# Side-chain swaps in a minibinder against an SCO family protein

The starting design was a 68-residue minibinder modelled against an SCO family protein from Pseudomonadota, or possibly one domain of it. All structures and binding outcomes here were computed, with no measured affinities behind them.

Target: MTSQDNQPVNLADYRGKVVAVTFIYASCTDTCPILTALMVKVQQDLGSAFGSKIDFISITVDPERGTPDVLRQYAENFDLDLSGWAFLTGSPAAIHDVTQRYGVFVRKTATGDVDHTFLTSLIDANGSMRVQYLGYGFDPDEFRSDLLGLADE

Starting design: MIIVTEEEMEELIARLKKGFTPRRSKIRWISDNEVEIRDADGNWIPIQADDGELELEFVIKFAFALEQ

A model of the two together, with the target as the first chain:
């Protein structure tokens, strides 16, 4: 996959870190911004653990519209720290494969919009999926606690 | 153990076609064949495969069904 900075990114390169993986649609105007803002708050509350022990990954479910430049602009709207947070796109086949591996269902609506499963997955330092949150309204303190707990293993 | 039928799977798909609603469910993976799913009321529901591994798609669809 390819980051917002046009750099190749392999999810296997995150071994040794706890990773929160979530899925976005860059033209989503309601629920995706709420989830991203929740993650920004948690990023701030993680302090020095963020970017060292814990990284975030947001993956577009619509790679045809979600180019690296579009994802960078999306991220810049949130005043977030990109040093430990990658926004990823890729070929349609690569995105299809990763959505299946994370249990994310994607469909186009009648208006051409994209709906998808709101799912945030916590991956431990060994690359094992440990926790999944459904929706965008989960508790940010619980999310932070789970991330730190996995990082201390 | 809780076993989900194909009919329960189809019901989840029908809900997804109507759009998404906010959920508070959480999935906690114990191993490749055992999970705990927290429902909307905060109750943990253990699910274990009798044979083989739990399929991720099944677990996710079931978790969405529990919030109903």
């Amino acid at each position: 996959m390819t980051s917002q900075d046009n750099q190749p990114v392999n999810l296997a390169d995150y071994r040794g870190k706890v990773v929160a993986v979530t899925f976005i649609y860059a033209s989503c105007t309601d629920t995706c911004p709420i989830l991203t803002a929740l993650m920004v708050k948690v990023q701030q509350d993680l302090g020095s653990a963020f970017g060292s022990k814990i990284d975030f990954i947001s993956i577009t479910v619509d790679p045809e519209r979600g180019t690296p430049d579009v994802l960078r602009q999306y991220a810049e709207n949130f005043d977030l720290d990109l040093s430990g947070w990658a926004f990823l796109t890729g070929s349609p086949a690569a995105i299809h494969d990763v959505t299946q591996r994370y249990g994310v269902f994607v469909r186009k609506t009648a208006t051409g919009d994209v709906d998808h499963t709101f799912l945030t997955s916590l991956i431990d330092a060994n690359g094992s999926m440990r926790v999944q949150y459904l929706g965008y309204g989960f508790d940010p303190d619980e999310f932070r606690s789970d991330l730190l707990g996995l990082a201390d293993e | 153990m809780i076993i989900v039928t194909e009919e329960e799977m189809e019901e989840l798909i029908a809900r997804l076609k109507k759009g998404f609603t906010p959920r508070r469910s959480k999935i906690r993976w114990i191993s490749d064949n055992e999970v705990e799913i927290r429902d909307a009321d905060g109750n943990w529901i253990p699910i274990q495969a009798d044979d083989g591994e739990l399929e991720l798609e099944f677990v996710i669809k079931f978790a969405f069904a529990l919030e109903q």

The binder's second strand lay alongside a target strand, with S25, I27 and W29 making backbone hydrogen bonds to target L134, Q132 and R130, respectively. Binder K26 formed salt bridges with target E142 and D146, and binder R38 also paired with E142. From the binder's second helix, L56 met target Y102 and G103, E57 and K61 flanked F105, I60 rested on L119, and F64 covered T117 and L134.

This design served as the first lead, and each new design was made from the current lead and compared with it.

## Design 1: K26L/I27M/I60L

With K26L/I27M/I60L, predicted affinity was lower, and the swaps were dropped. The variant could not be placed reliably on the target. Leucine could not supply K26's salt bridges to target E142 and D146, a plausible cause, although the reshaped side chains at 27 and 60 may also have mattered.

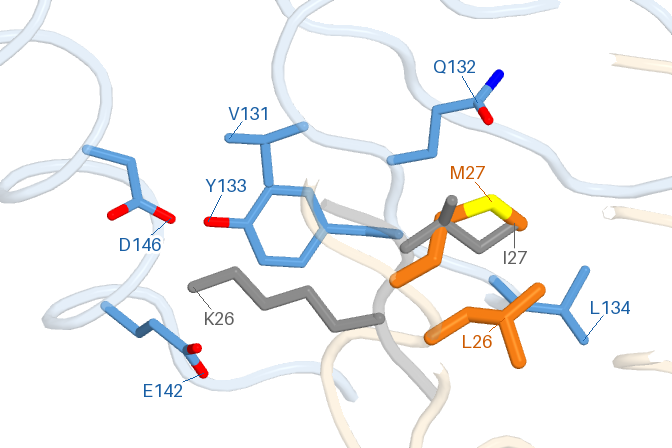
K26L and I27M near target V131 to L134, E142 and D146, with old side chains gray, new ones orange and target residues blue. In every panel, a dashed line is a polar contact in that particular model; the text follows the consensus of the predictions, so the two can differ.

## Design 2: A63V

A63V left predicted binding unchanged. Alanine had only grazed target L134, whereas the larger valine rested against it. The added hydrophobic contact brought no clear benefit, and alanine stayed.

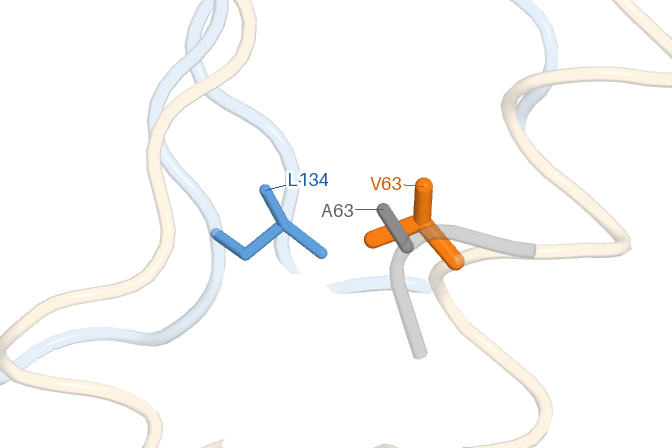
A63V beside target L134.

## Design 3: L16K/K26E/I27K

L16K/K26E/I27K gave a poorer predicted binder and was discarded. No dependable binding arrangement emerged. Glutamate at 26 would face the like charges of target E142 and D146, while lysine at 27 would bring a charge to isoleucine's place against target Q132 and L134. L16 had no lasting target contact, but replacing it could have disturbed the binder's fold.

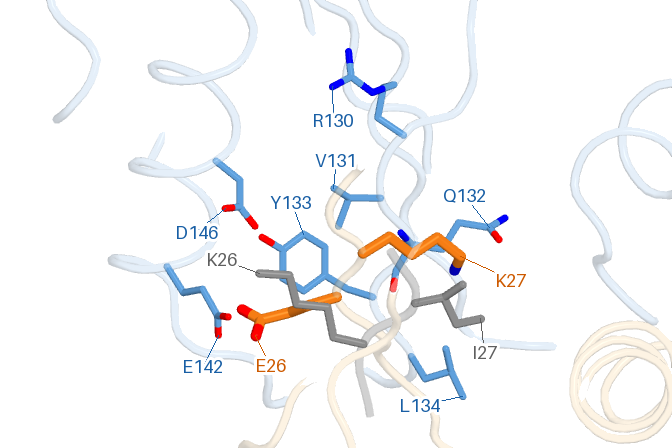
K26E and I27K, laid onto the earlier pose, near target R130 to L134, E142 and D146.

## Design 4: S25R

Predicted binding held level with S25R, which was not adopted. Like serine, arginine touched target L134 and shared a backbone hydrogen bond with it. Because that bond used main-chain atoms, it could plausibly survive a very different side chain.

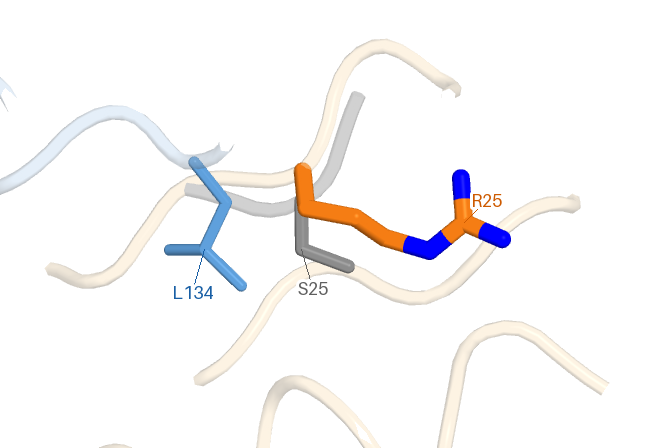
S25R next to target L134.

## Design 5: R23K/I60E/A63G

R23K/I60E/A63G made little difference to predicted affinity, so the lead stood. The binder shifted: E60 met target F105 where I60 had met L119, G63 skimmed T117, and K23 brushed the region around G137. Binder F64 gained target R107, D115 and H116, while binder L56 lost Y102, and E57 and K61 lost F105. These gains and losses may have cancelled.

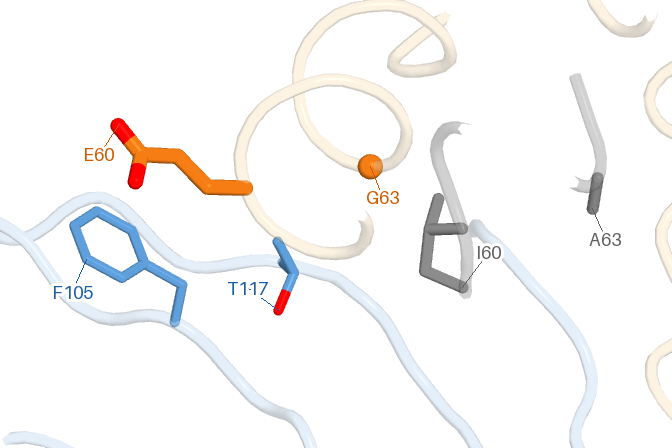
I60E and A63G near target F105 and T117, with the old binder laid onto the new pose.

## Design 6: F64S

F64S was about as good a predicted binder as the lead and did not replace it. Phenylalanine had covered target T117 and L134, but the small serine only just reached L134. The binder moved and A63 settled against L134, perhaps compensating for the missing ring.

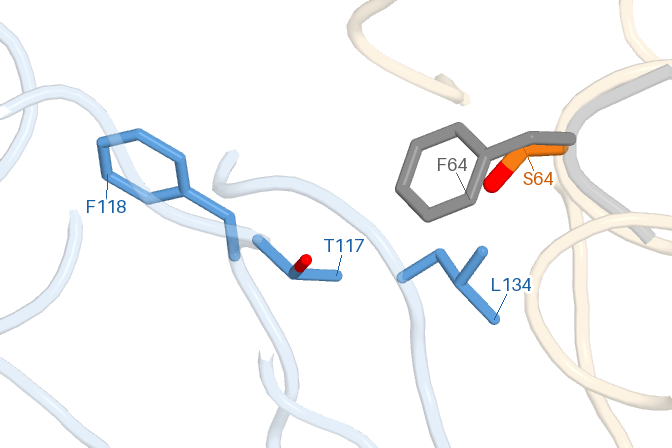
F64S near target T117, F118 and L134.

## Design 7: R23N

R23N improved predicted binding and became the current lead. Arginine had made only glancing contact with target L134 and G137. With asparagine, the binder's loop formed a main-chain hydrogen bond to G137, and a shift in pose brought binder A63 against L134. Asparagine readily adopts turn conformations, which may have helped the loop fit.

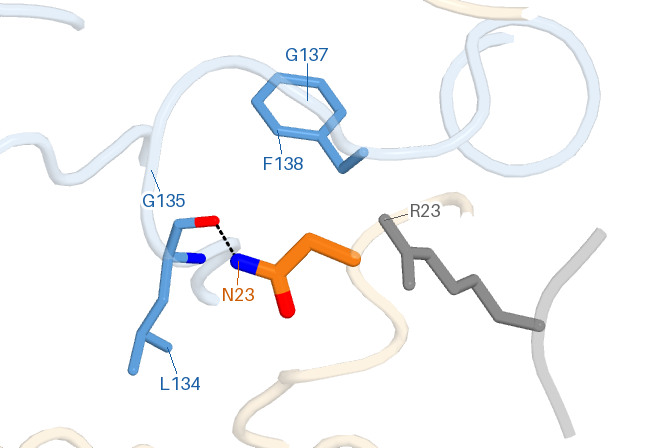
R23N near target L134, G135, G137 and F138, with the old binder laid onto the new pose.

## Design 8: I60E

Predicted affinity was lower with I60E, and isoleucine was retained. In the current lead, I60 lay against target F105 and L119, whereas the variant had no reliable placement. Burying a carboxylate between those hydrophobic side chains would probably be costly. Design 5 had tolerated the same swap, but with other changes and a shifted pose.

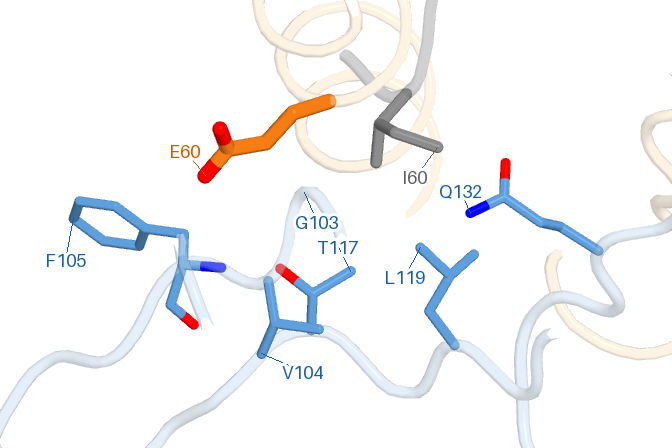
I60E near target G103 to F105, T117, L119 and Q132.

## Design 9: E6P

E6P had no appreciable effect on predicted binding and was left behind. Neither residue at this position in the binder's first helix engaged the target consistently. A hydrogen bond involving the backbone appeared between binder I2 and target N77, without evident benefit.

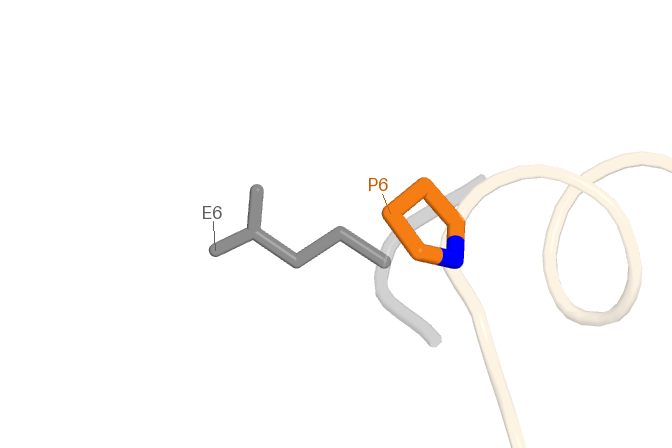
E6P, with no target residue close enough to be drawn.

## Design 10: N23Y/E57D/I60F

N23Y/E57D/I60F reduced predicted binding, leaving the lead in place. Tyrosine traded N23's main-chain bond to target G137 for contact with Y136. The shorter D57 lost target F105, as did F60, which lay against G103, L119 and Q132. As the binder moved, S25 regained its backbone bond to target L134, but L56 lost G103 and F64 lost L134. The losses apparently outweighed the gains, though no single swap could be blamed.

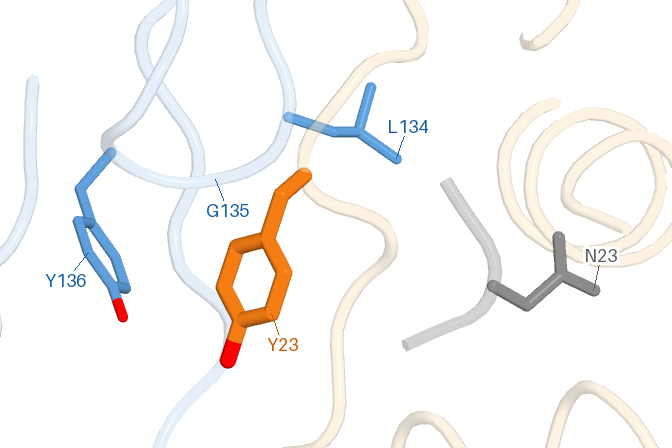
N23Y near target L134, G135 and Y136, with the old binder laid onto the new pose.

## Design 11: K26L/W29F/A63L

K26L/W29F/A63L was a much poorer predicted binder and was set aside. Its position on the target was uncertain. The swaps removed the charge that paired with target E142 and D146, along with the tryptophan that lay against M129 and R130 and hydrogen-bonded to Q132. Phenylalanine has no side-chain donor, and leucine at 63 might also have crowded target L134.

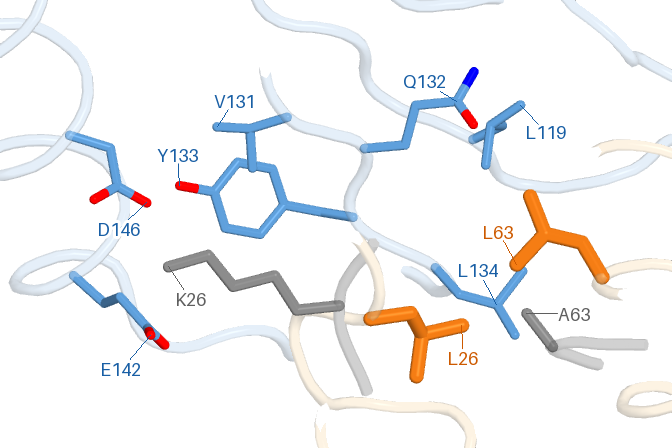
K26L and A63L near target L119, V131 to L134, E142 and D146.

## Design 12: I2V

Predicted affinity stayed about the same with I2V, so the lead was kept. Isoleucine had brushed target N77, and the shorter valine made no regular contact. So marginal an interaction probably contributed little.

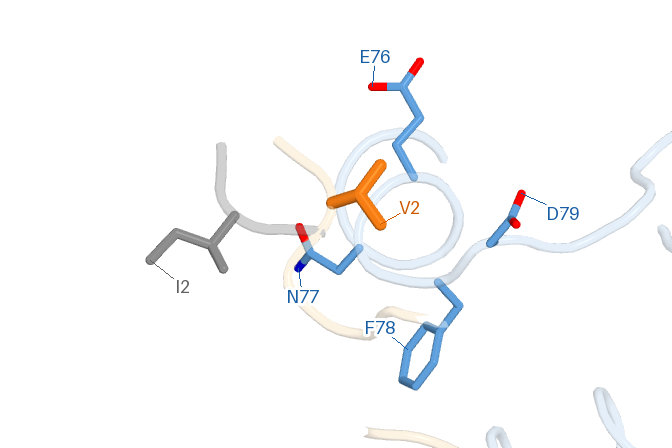
I2V near target E76 to D79, with the old binder laid onto the new pose.

## Design 13: M9F

M9F likewise left predicted binding unchanged and was not carried forward. Methionine's faint contacts with target A37, V40 and F78 disappeared, and the ring found no consistent partner. This part of the first helix appeared peripheral.

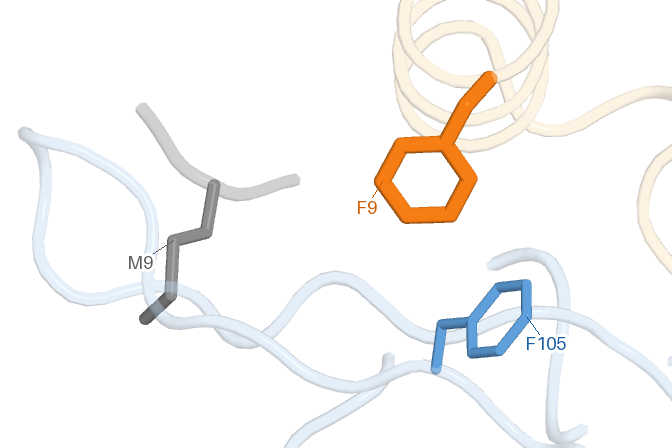
M9F with target F105, the old binder laid onto the new pose.

## Design 14: S25A/E55M/F64Y

With S25A/E55M/F64Y, predicted affinity was much higher, and all three swaps entered the current lead. F64 had contacted target T117, L119 and L134. Y64 instead lay against F105 and T117 and hydrogen-bonded to R107, a role suited to a ring bearing a hydroxyl. A25 kept serine's contact with target L134, and position 55 remained unengaged.

The pose also changed. Binder L56 moved from target Y102 to R101, I60 left L119 for G103, A63 picked up L119, and N23 lost its main-chain bond to G137. Tyrosine offered the most visible explanation for the gain, but it was never tested alone.

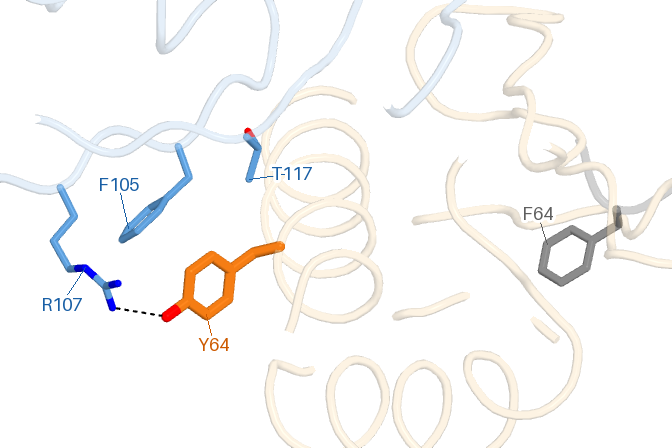
F64Y near target F105, R107 and T117, with the old binder laid onto the new pose.

## Design 15: K26A/R38I/Y64W

Predicted binding was sharply reduced by K26A/R38I/Y64W, and none of the swaps was kept. A26 retained only target Y133 and I38 lost touch with the target, so the salt bridges to E142 and D146 vanished. W64 spread across target F105, R107, D115 and H116 but lacked tyrosine's hydrogen bond. Even with a new backbone bond from A25 to target L134, the broader aromatic contact apparently could not offset the lost polar interactions.

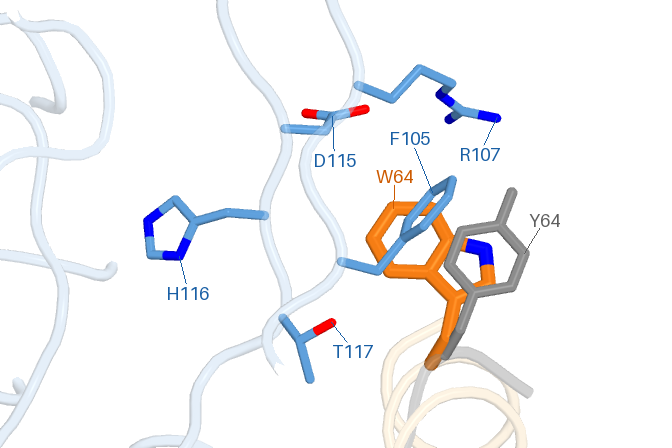
Y64W near target F105, R107 and D115 to T117.

## Design 16: I60E

I60E yielded a better predicted binder and became the current lead. Glutamate touched target G103 and F105 just as isoleucine had, and binder W29 added contact with target Q132. Unlike in Design 8, position 60 had already moved off target L119, so the glutamate's methylene groups could perhaps meet the surface while its charge stayed in water. That could account for tolerance, but the contacts did not fully explain the gain.

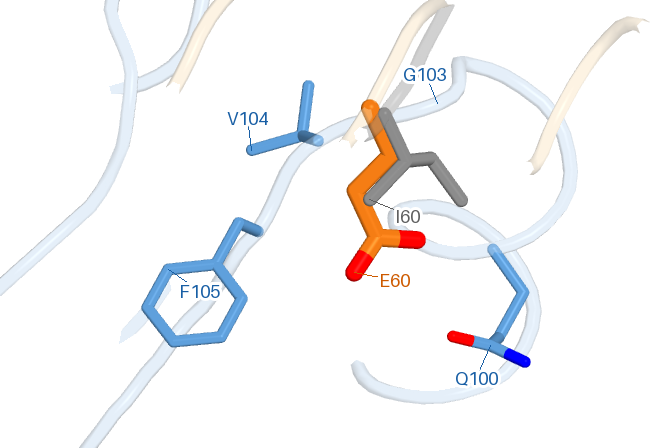
I60E near target Q100 and G103 to F105.

## The final design

Design 16 was the best overall, carrying R23N/S25A/E55M/I60E/F64Y. Its interface was modelled with confidence, and its predicted affinity was much higher than at the start.

Final design: MIIVTEEEMEELIARLKKGFTPNRAKIRWISDNEVEIRDADGNWIPIQADDGELMLEFVEKFAYALEQ

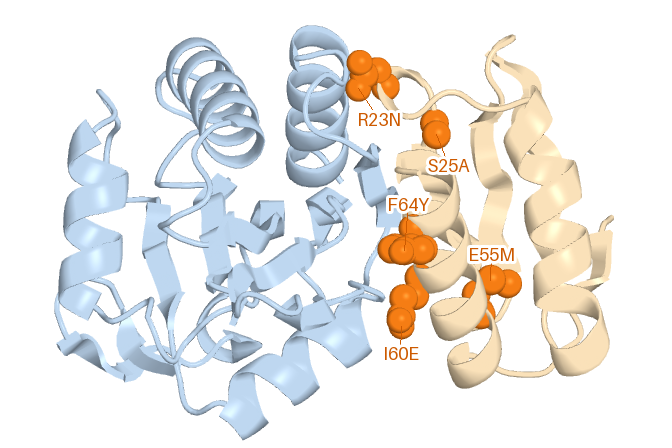
The final complex, with the target pale blue, the binder pale orange and side chains that differ from the start as orange spheres.

## What the target asks of a binder

The predictions favored a binder strand paired with target R130 and Q132, carrying hydrophobic I27 against L134 and W29, both aromatic and a hydrogen-bond donor, beside M129 and Q132. They also favored positive K26 and R38 opposite the target's acidic E142/D146 patch. Every design that replaced K26 had lower predicted affinity, although each included other swaps. In the binder's loop, asparagine was preferred to arginine at 23, ending with a hydrogen bond to the backbone of target G137, while position 25 was permissive.

On the second helix, the favored arrangement placed L56 against target R101, small A63 against L119 and L134, and Y64 against F105 and T117 with a hydrogen bond to R107. Binder L66 added contact with target L134, and E67 bonded to the backbone of F118. Glutamate was favored at 60 once that position faced target G103 and F105, clear of L119.

The predictions argued against removing the positive charges, disturbing the paired strand, or burying a carboxylate between target F105 and L119. Swaps at peripheral binder positions 2, 6 and 9 offered little, and extra hydrophobic contact alone did not ensure better predicted binding.